User: The target is ribosome-binding factor A from Limosilactobacillus reuteri subsp. reuteri. What site does this 94-residue minibinder face?

Target sequence: MPSKQYRVDRLAQEIQKDVDEILLKRVRDPRVQNVTITGVDVTGDLQQATIYYSILSDLASDAEKAQAGLDKATGLIRSELGARLNIFKTPEIKFVRDPSVAYGSRIDQLINDLHKKEK

Starting binder: GLHLSDLDGLKDTLREIAADFKADGDELATNAAEELLSLANRARTAEDFEAFKAEANRIISALEGEIEEDDFIFFTYMTFRRIWDVSQKIAARQ

This is the structural model for those sequences.
């Protein structure tokens, strides 16, 4: 019935929303302007979170810039998460480029192309 | 000040938590969520919300070690995230 996986998944979704909001409102580094958070994996004790992201560009230099910007912003993002969870330990966070980034972008392009072809 | 609509997200989350744990048969977590929801439904002022936050800390802290760790982390994160939202809305009006 209700599973631990449901609650873990729900928590991961909420962390994703929080990180999206923090990136939008609190992180001004231009290197992360086009970063999209695509998923979050969280350990059960909430001590570690892996935050997956994608960028639209295929350029290696853009990928390097995005990763560097996110790495530099990690402390601020972690501090903002900790402020919201004043009785939790602040989780360690790590940004990892989504291994399915090219496939996901292609799916979005196909969907957009289909919408453009509709009368 | 506190607007009643500020609490909508918090109340919705507490209803979700209560329903989820009730379906799981976890009476401790269900009762805690229902108590918090009852308190949120009675809050009218920013001072009431401060009292609510203090009571939320007490009620949720009492769950630590009494329910499974994953469930405790879930309950705590979801609730305090919404408390943060309400606090930000109140602060924005001062």
């Amino acid at each position: 019935m209700p599973s631990k996986q449901y609650r873990v998944d729900r928590l991961a979704q909420e962390i994703q929303k929080d990180v999206d909001e923090i990136l939008l409102k609190r992180v001004r580094d231009p290197r992360v302007q086009n970063v999209t958070i695509t998923g979050v994996d969280v350990t059960g004790d909430l001590q570690q979170a892996t935050i997956y992201y994608s960028i639209l560009s295929d350029l290696a230099s853009d990928a390097e810039k995005a990763q560097a910007g996110l790495d530099k912003a990690t402390g601020l993002i972690r501090s903002e998460l900790g402020a919201r969870l004043n009785i939790f330990k602040t989780p360690e966070i790590k940004f990892v480029r989504d291994p399915s980034v090219a496939y996901g972008s292609r799916i979005d392009q196909l969907i957009n192309d289909l919408h453009k072809k509709e009368k | 000040g506190l607007h009643l609509s500020d609490l909508d997200g918090l109340k919705d989350t507490l209803r979700e938590i209560a329903a989820d744990f009730k379906a799981d048969g976890d009476e401790l977590a269900t009762n805690a969520a229902e108590e918090l929801l009852s308190l949120a439904n009675r809050a009218r002022t920013a001072e009431d919300f401060e009292a609510f936050k203090a009571e939320a800390n007490r009620i949720i802290s009492a769950l630590e070690g009494e329910i499974e760790e994953d469930d405790f982390i879930f309950f705590t994160y979801m609730t305090f995230r919404r408390i943060w939202d309400v606090s930000q809305k109140i602060a924005a009006r001062q």

Reply: The site is largely helical. The target offers a basic patch at Lys4, Arg7 and Arg10, acidic Glu14 and Asp18, and nonpolar Leu11, Ile15 and Leu85, with loops carrying Leu46 and Phe88. The binder's helix 4 makes most of the contacts, while helix 1 meets the basic patch. Every structure and binding outcome here comes from computation, not measurement.

User: Each step builds on the best design so far, the parent sequence. What does F21Y in helix 1 do?

Reply: Predicted affinity is about unchanged. Both rings rest against target Arg7, so the hydroxyl seems to add little, although binder Asn57 gains a hydrogen bond to target Asn86 elsewhere. Phe21 stays.

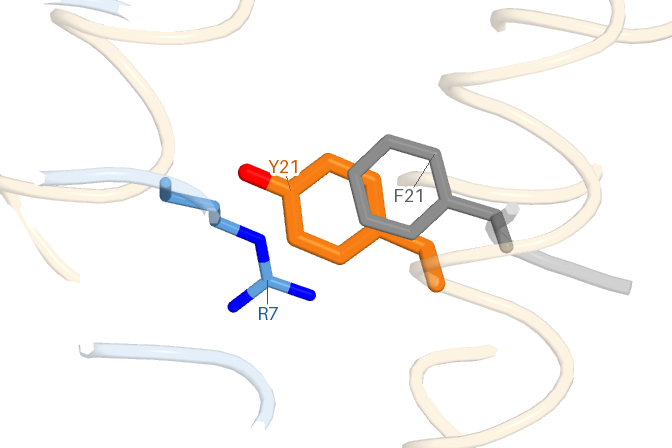
F21Y beside target Arg7, with the old side chain gray, the new one orange and target residues blue. The close-ups each come from a single predicted structure, whose polar contacts are dashed; the description keeps to bonds found in a majority of the models.

User: What about F74R/M78S in helix 4?

Reply: Computed binding goes down sharply. Binder Phe74 and Met78 lie against target Arg7 and Glu14 respectively, but the variant cannot be placed reliably. Lost packing and a positive charge near the basic patch are plausible causes.

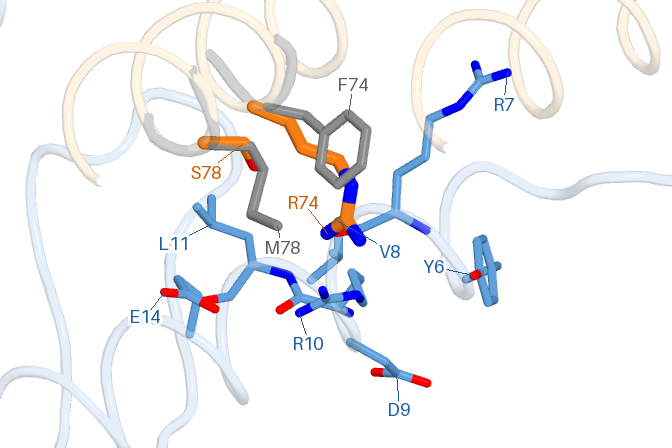
F74R/M78S overlaid on the parent pose, near target Arg7, Arg10, Leu11 and Glu14.

User: And E69S/F80I, in the same helix?

Reply: This variant is predicted to bind far more weakly. In the parent, binder Glu69 has no steady partner, while Phe80 meets target Leu85 and Ile87. No dependable pose emerges, and neither mutation can be blamed alone.

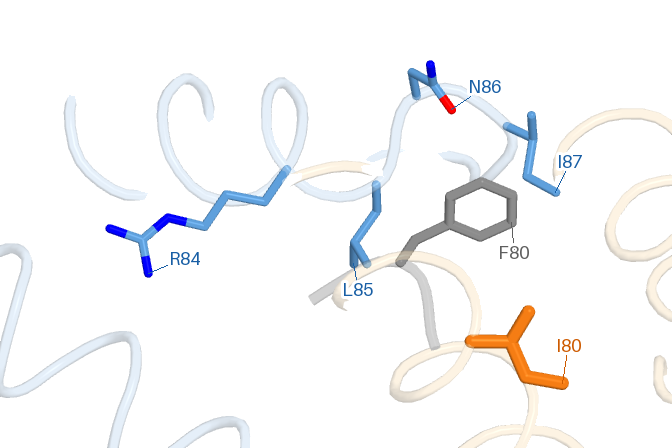
F80I overlaid on the parent pose, near target Leu85 and Ile87.

User: How does D24K/E69H fare?

Reply: Predicted affinity falls steeply. Binder Asp24 in helix 1 forms a salt bridge with target Arg7, which a lysine would probably repel. The variant's placement is uncertain, though, and replacing binder Glu69 may also matter.

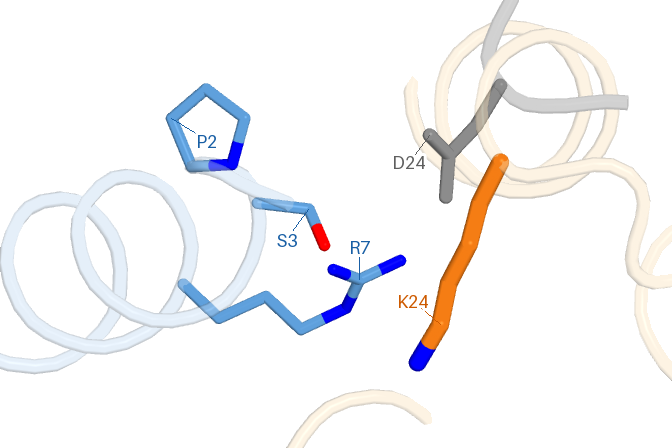
D24K with target Pro2, Ser3 and Arg7.

User: What happens with D70A in helix 4?

Reply: Predicted affinity rises, and this becomes the parent sequence. Binder Asp70 only grazes target Gly44 and Asp45, whereas alanine settles against Asp45 and Leu46. Binder Phe72 also gains contact with target Phe88. Removing an acid beside another acid probably lets the helix sit more snugly.

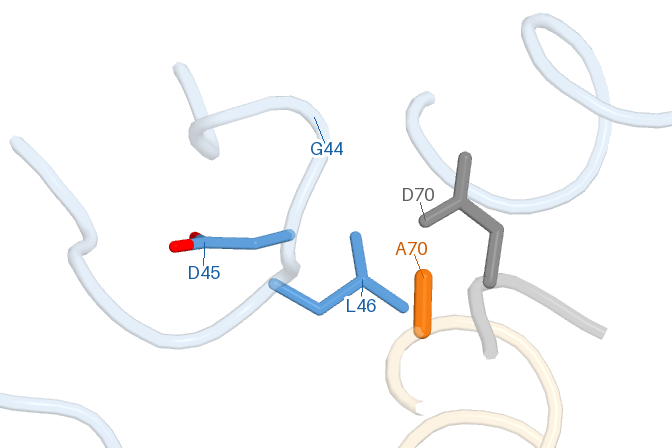
D70A with target Gly44, Asp45 and Leu46.

User: What does E64R/W84F do?

Reply: The pair is expected to hurt. In a binder loop, Arg64 reaches target Phe88, where glutamate has no steady contact. In helix 4, Phe84 meets target Arg84 as tryptophan does. Binder Phe74 loses contact with target Arg10, which may contribute, but the two mutations are not separated.

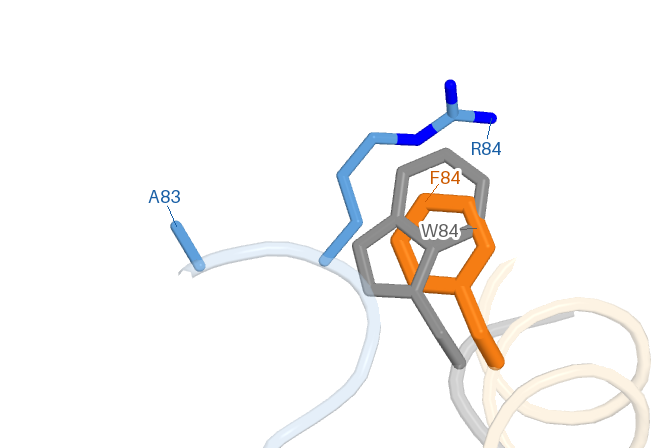
W84F with target Ala83 and Arg84.

User: And I60M/F80S?

Reply: Computed binding goes up, and both mutations join the parent sequence. Binder Met60 in helix 3 reaches target Phe88, while isoleucine has no stable partner. Binder position 80 trades packing against target Leu85 for light contact along Leu85 to Phe88. Flexible methionine suits an aromatic face, though this step alone cannot divide the credit.

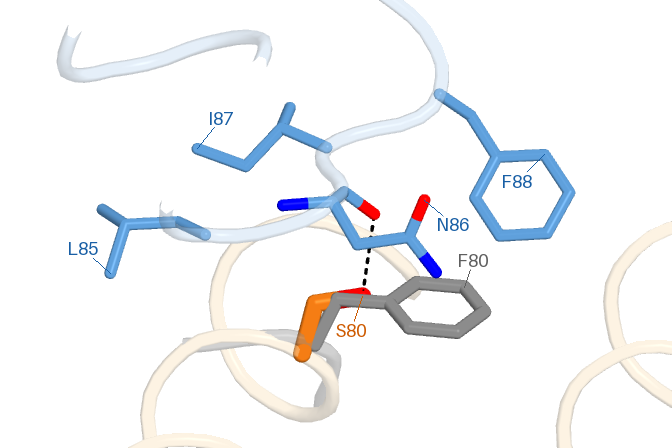
F80S with target Leu85, Asn86, Ile87 and Phe88.

User: What comes of F74Q/M78H?

Reply: Predicted affinity is much lower, with no trustworthy pose. In the parent, binder Phe74 lies against target Arg7 and Arg10, and binder Met78 against target Glu14. More polar replacements probably cover the hydrocarbon stems of these charged residues poorly.

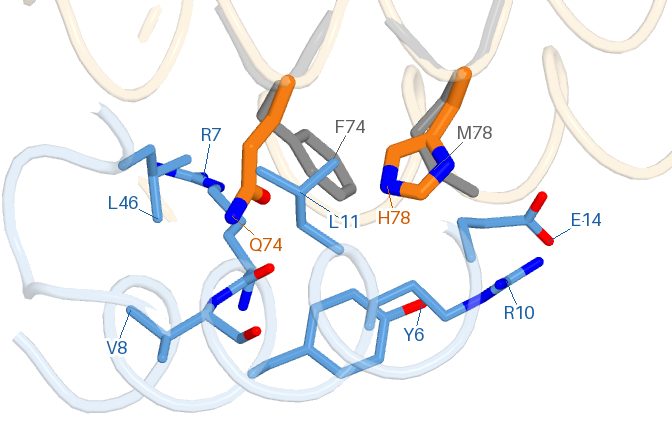
F74Q/M78H overlaid on the parent pose, near target Arg7, Arg10, Leu11 and Glu14.

User: How about T76W in helix 4?

Reply: It is expected to hurt badly. Binder Thr76 sits against target Phe88, whereas tryptophan merely brushes target Ile87, and binder Met60 loses Phe88 too. The bulky ring seems to disrupt the fit around this target loop.

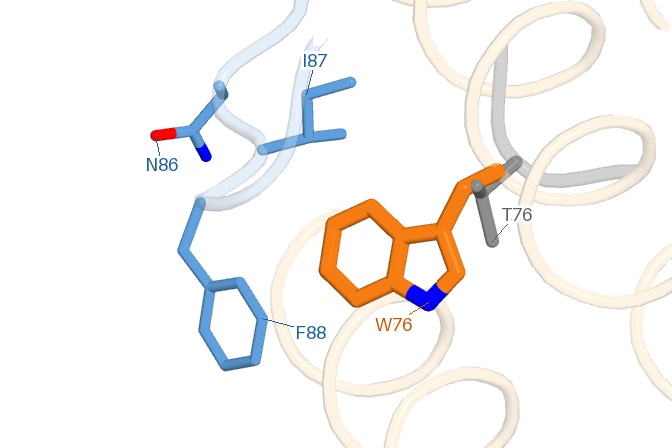
T76W with target Asn86, Ile87 and Phe88.

User: What does N57M in helix 3 change?

Reply: Computed binding stays about level. Methionine turns glancing contacts with target Asn86 and Phe88 into fuller packing, yet that brings no clear predicted benefit. The parent sequence keeps Asn57.

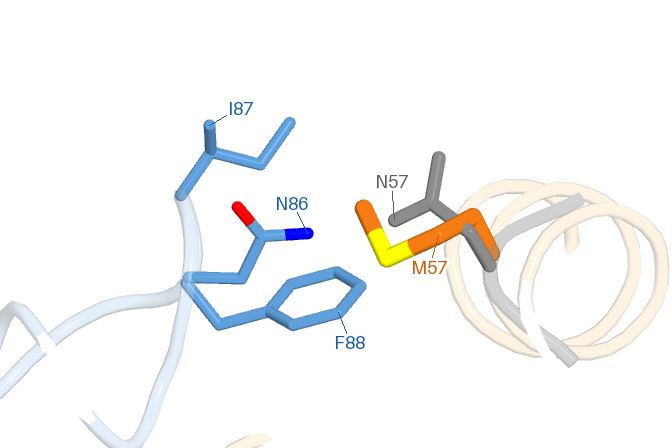
N57M with target Asn86, Ile87 and Phe88.

User: And F21E/S61V?

Reply: The variant is predicted to bind more weakly. Binder position 21 swaps ring packing for a salt bridge with target Arg7. In helix 3, Val61 presses on target Phe88, which serine only skims, and binder Glu69 gains contact with target Lys89. These contacts do not explain the decline.

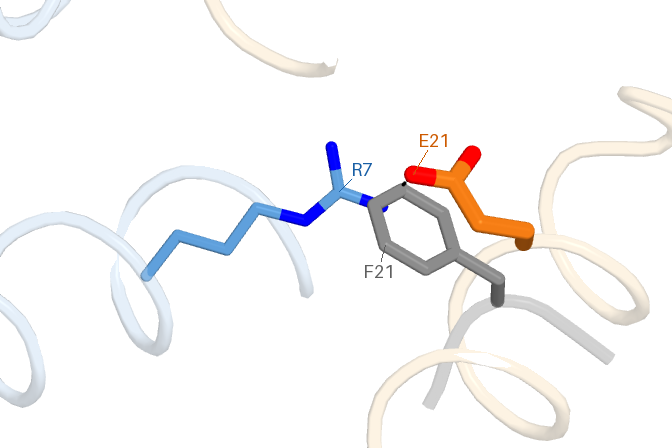
F21E with target Arg7.

User: What about A70M?

Reply: Predicted affinity falls. Methionine keeps target Leu46 but leaves Asp45 for Lys4 and Arg7. Binder Asn57 gains target Ile87, while binder Glu16 and Ile73 lose packing with target Tyr6 and Gln47 respectively. The longer side chain may shift how the binder sits.

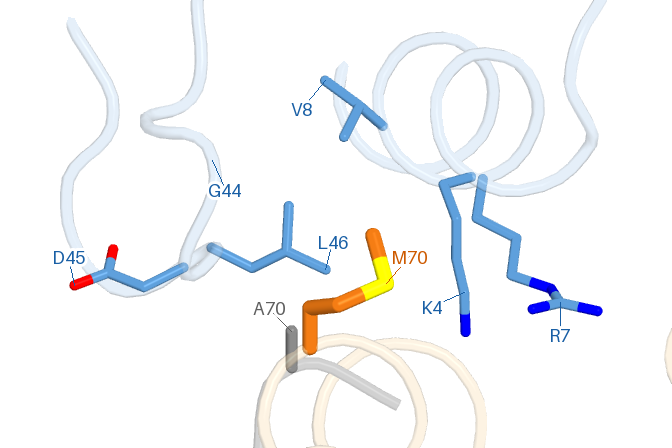
A70M with target Lys4, Arg7, Asp45 and Leu46.

User: How does F72V in helix 4 do?

Reply: Computed binding goes down. Valine seems too short to reach target Phe88 as phenylalanine does, and binder Met60 and Thr76 lose that ring as well. Target Leu46 passes from binder Ile73 to Phe74, and new packing between binder Asp20 and target Arg7 apparently cannot compensate.

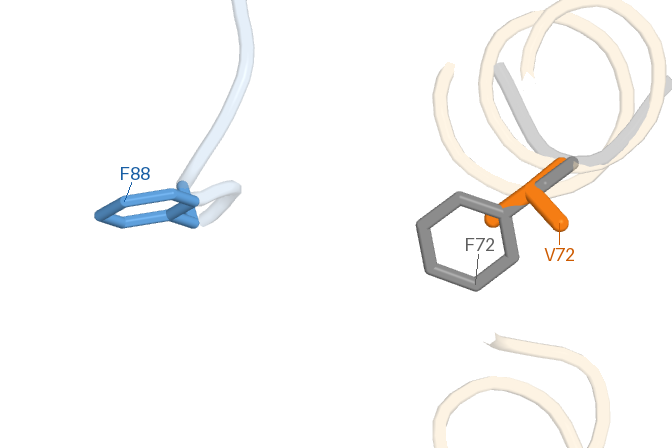
F72V with target Phe88.

User: And F72I?

Reply: Predicted affinity is lower than the parent's. Isoleucine still touches target Phe88, and binder Glu64 and Glu69 pick up target Lys89. However, binder Met60 loses Phe88, and binder Glu16 loses packing with target Tyr6. Both replacements suggest that an aromatic ring supports this patch better than a branched side chain.

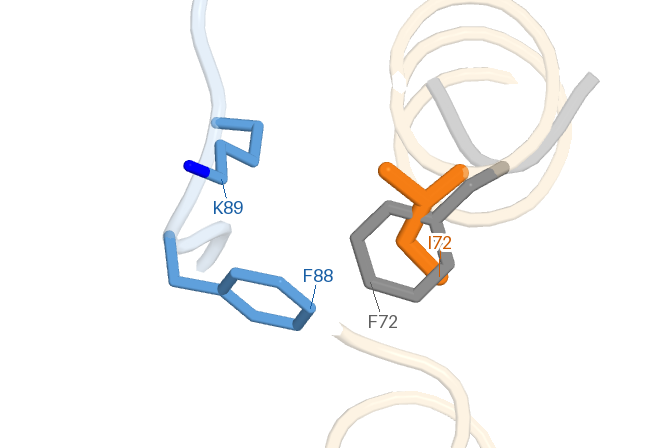
F72I with target Phe88 and Lys89.

User: What does M60I do?

Reply: This reversal is expected to hurt. Isoleucine gives up methionine's contact with target Phe88. Because binder Ser80 stays in place, this step isolates a predicted benefit from Met60, probably owed to its longer reach.

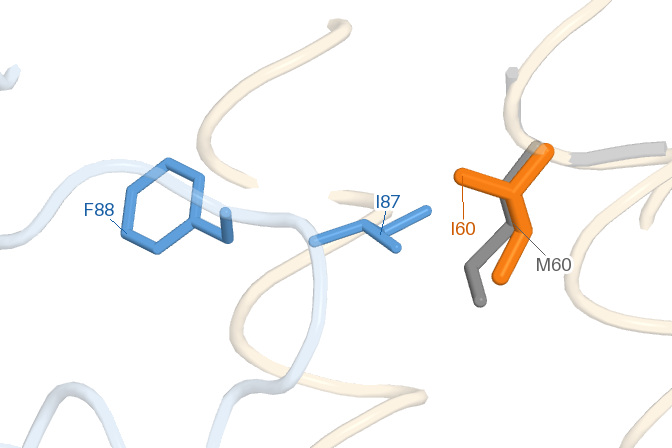
M60I with target Ile87 and Phe88.

User: What happens with F74D?

Reply: Predicted affinity falls a long way. Aspartate forms salt bridges with target Arg7 and Arg10, but of the ring's packing against both, it keeps only Arg7. Binder Asp20 also switches its bridge from Arg7 to Arg10. Charge pairing apparently cannot replace a broad aromatic surface here.

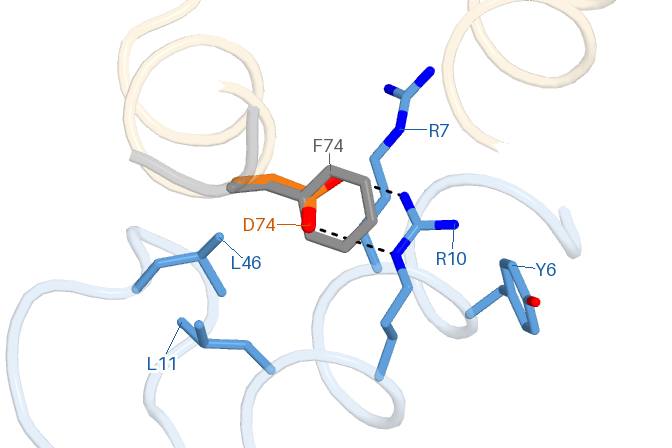
F74D with target Arg7, Arg10, Leu11 and Leu46.

User: How about R81M in helix 4?

Reply: The variant is predicted to bind more tightly and becomes the parent sequence. Arginine's salt bridges with target Asp18 and Glu21 disappear, but methionine keeps packing against target Asp18 and Leu85 and adds Glu14 and Arg84. Broader packing, without a charge to bury near target Arg84, may outweigh the lost bridges.

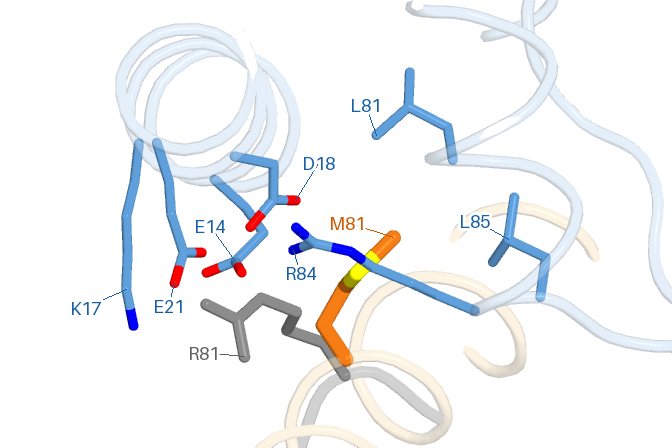
R81M with target Glu14, Asp18, Glu21, Arg84 and Leu85.

User: And F21D?

Reply: Computed binding hardly moves, so Phe21 stays. Aspartate replaces ring packing with a salt bridge to target Arg7, while binder Asp24 loses its own, perhaps an even trade. Binder Phe74 gains target Leu46, and binder Met78 loses target Arg10.

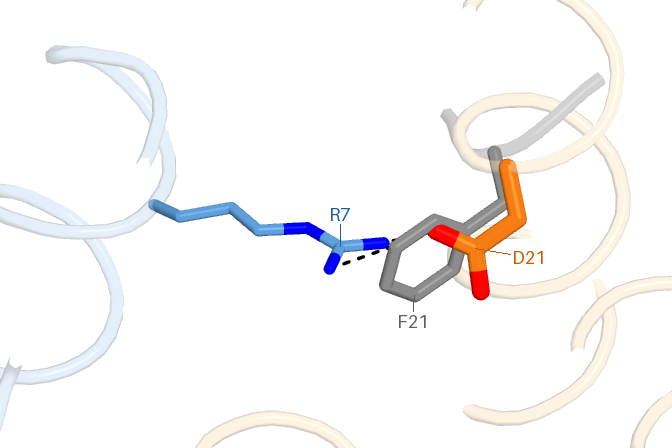
F21D with target Arg7.

User: What about W84Y?

Reply: Predicted affinity is about the same, and the parent sequence keeps Trp84. Either ring lies against target Arg84, suggesting that tyrosine provides enough aromatic surface for this contact.

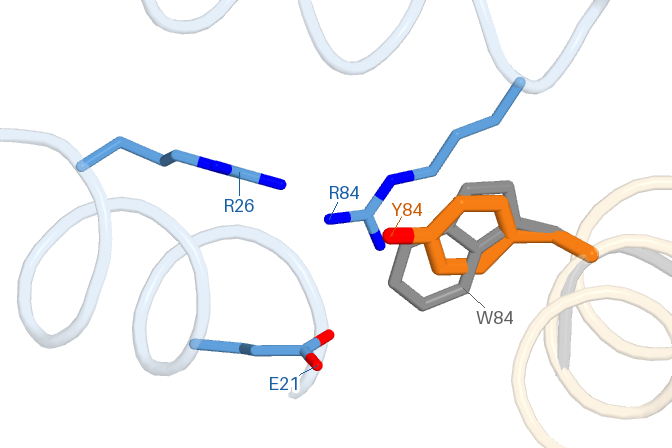
W84Y with target Glu21, Arg26 and Arg84.

User: Which design is best overall?

Reply: The one carrying I60M/D70A/F80S/R81M. It is predicted to bind far more tightly than the start, with a confidently modelled interface.

Final binder: GLHLSDLDGLKDTLREIAADFKADGDELATNAAEELLSLANRARTAEDFEAFKAEANRIMSALEGEIEEADFIFFTYMTSMRIWDVSQKIAARQ

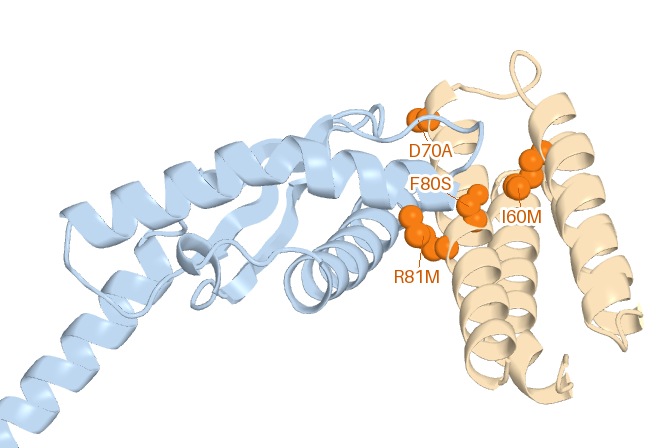
The final complex, with the target pale blue, the binder pale orange and the side chains of I60M/D70A/F80S/R81M as orange spheres.

User: What does this target want from a binder?

Reply: The predictions favor a nonpolar face on helix 4, bordered by acids. Binder Phe74 covers target Arg7 and Arg10, binder Met78 covers target Leu11 and Glu14, and binder Met81 reaches target Arg84 and Leu85. Binder Tyr77 sits among target Leu11, Ile15 and Leu85 and hydrogen-bonds to Asp18, while binder Glu16, Asp20, Asp24 and Asp71 pair with the basic patch. No step isolates Tyr77, Met78 or those acids, so their roles rest mainly on modelled contacts.

Around target Phe88, the predictions favor a long, flexible side chain at binder position 60, an aromatic at 72, and threonine over tryptophan at 76. Small, neutral alanine suits position 70. There is more freedom elsewhere on the binder: 21 accepts tyrosine or aspartate, 57 methionine, and 84 tyrosine.

They disfavor an acid or a long side chain at 70, branched replacements at 60 or 72, and trading the ring at 74 for a charge, even a complementary one. On this charged target, added salt bridges do not reliably raise predicted affinity, and well-fitted packing appears to count for more.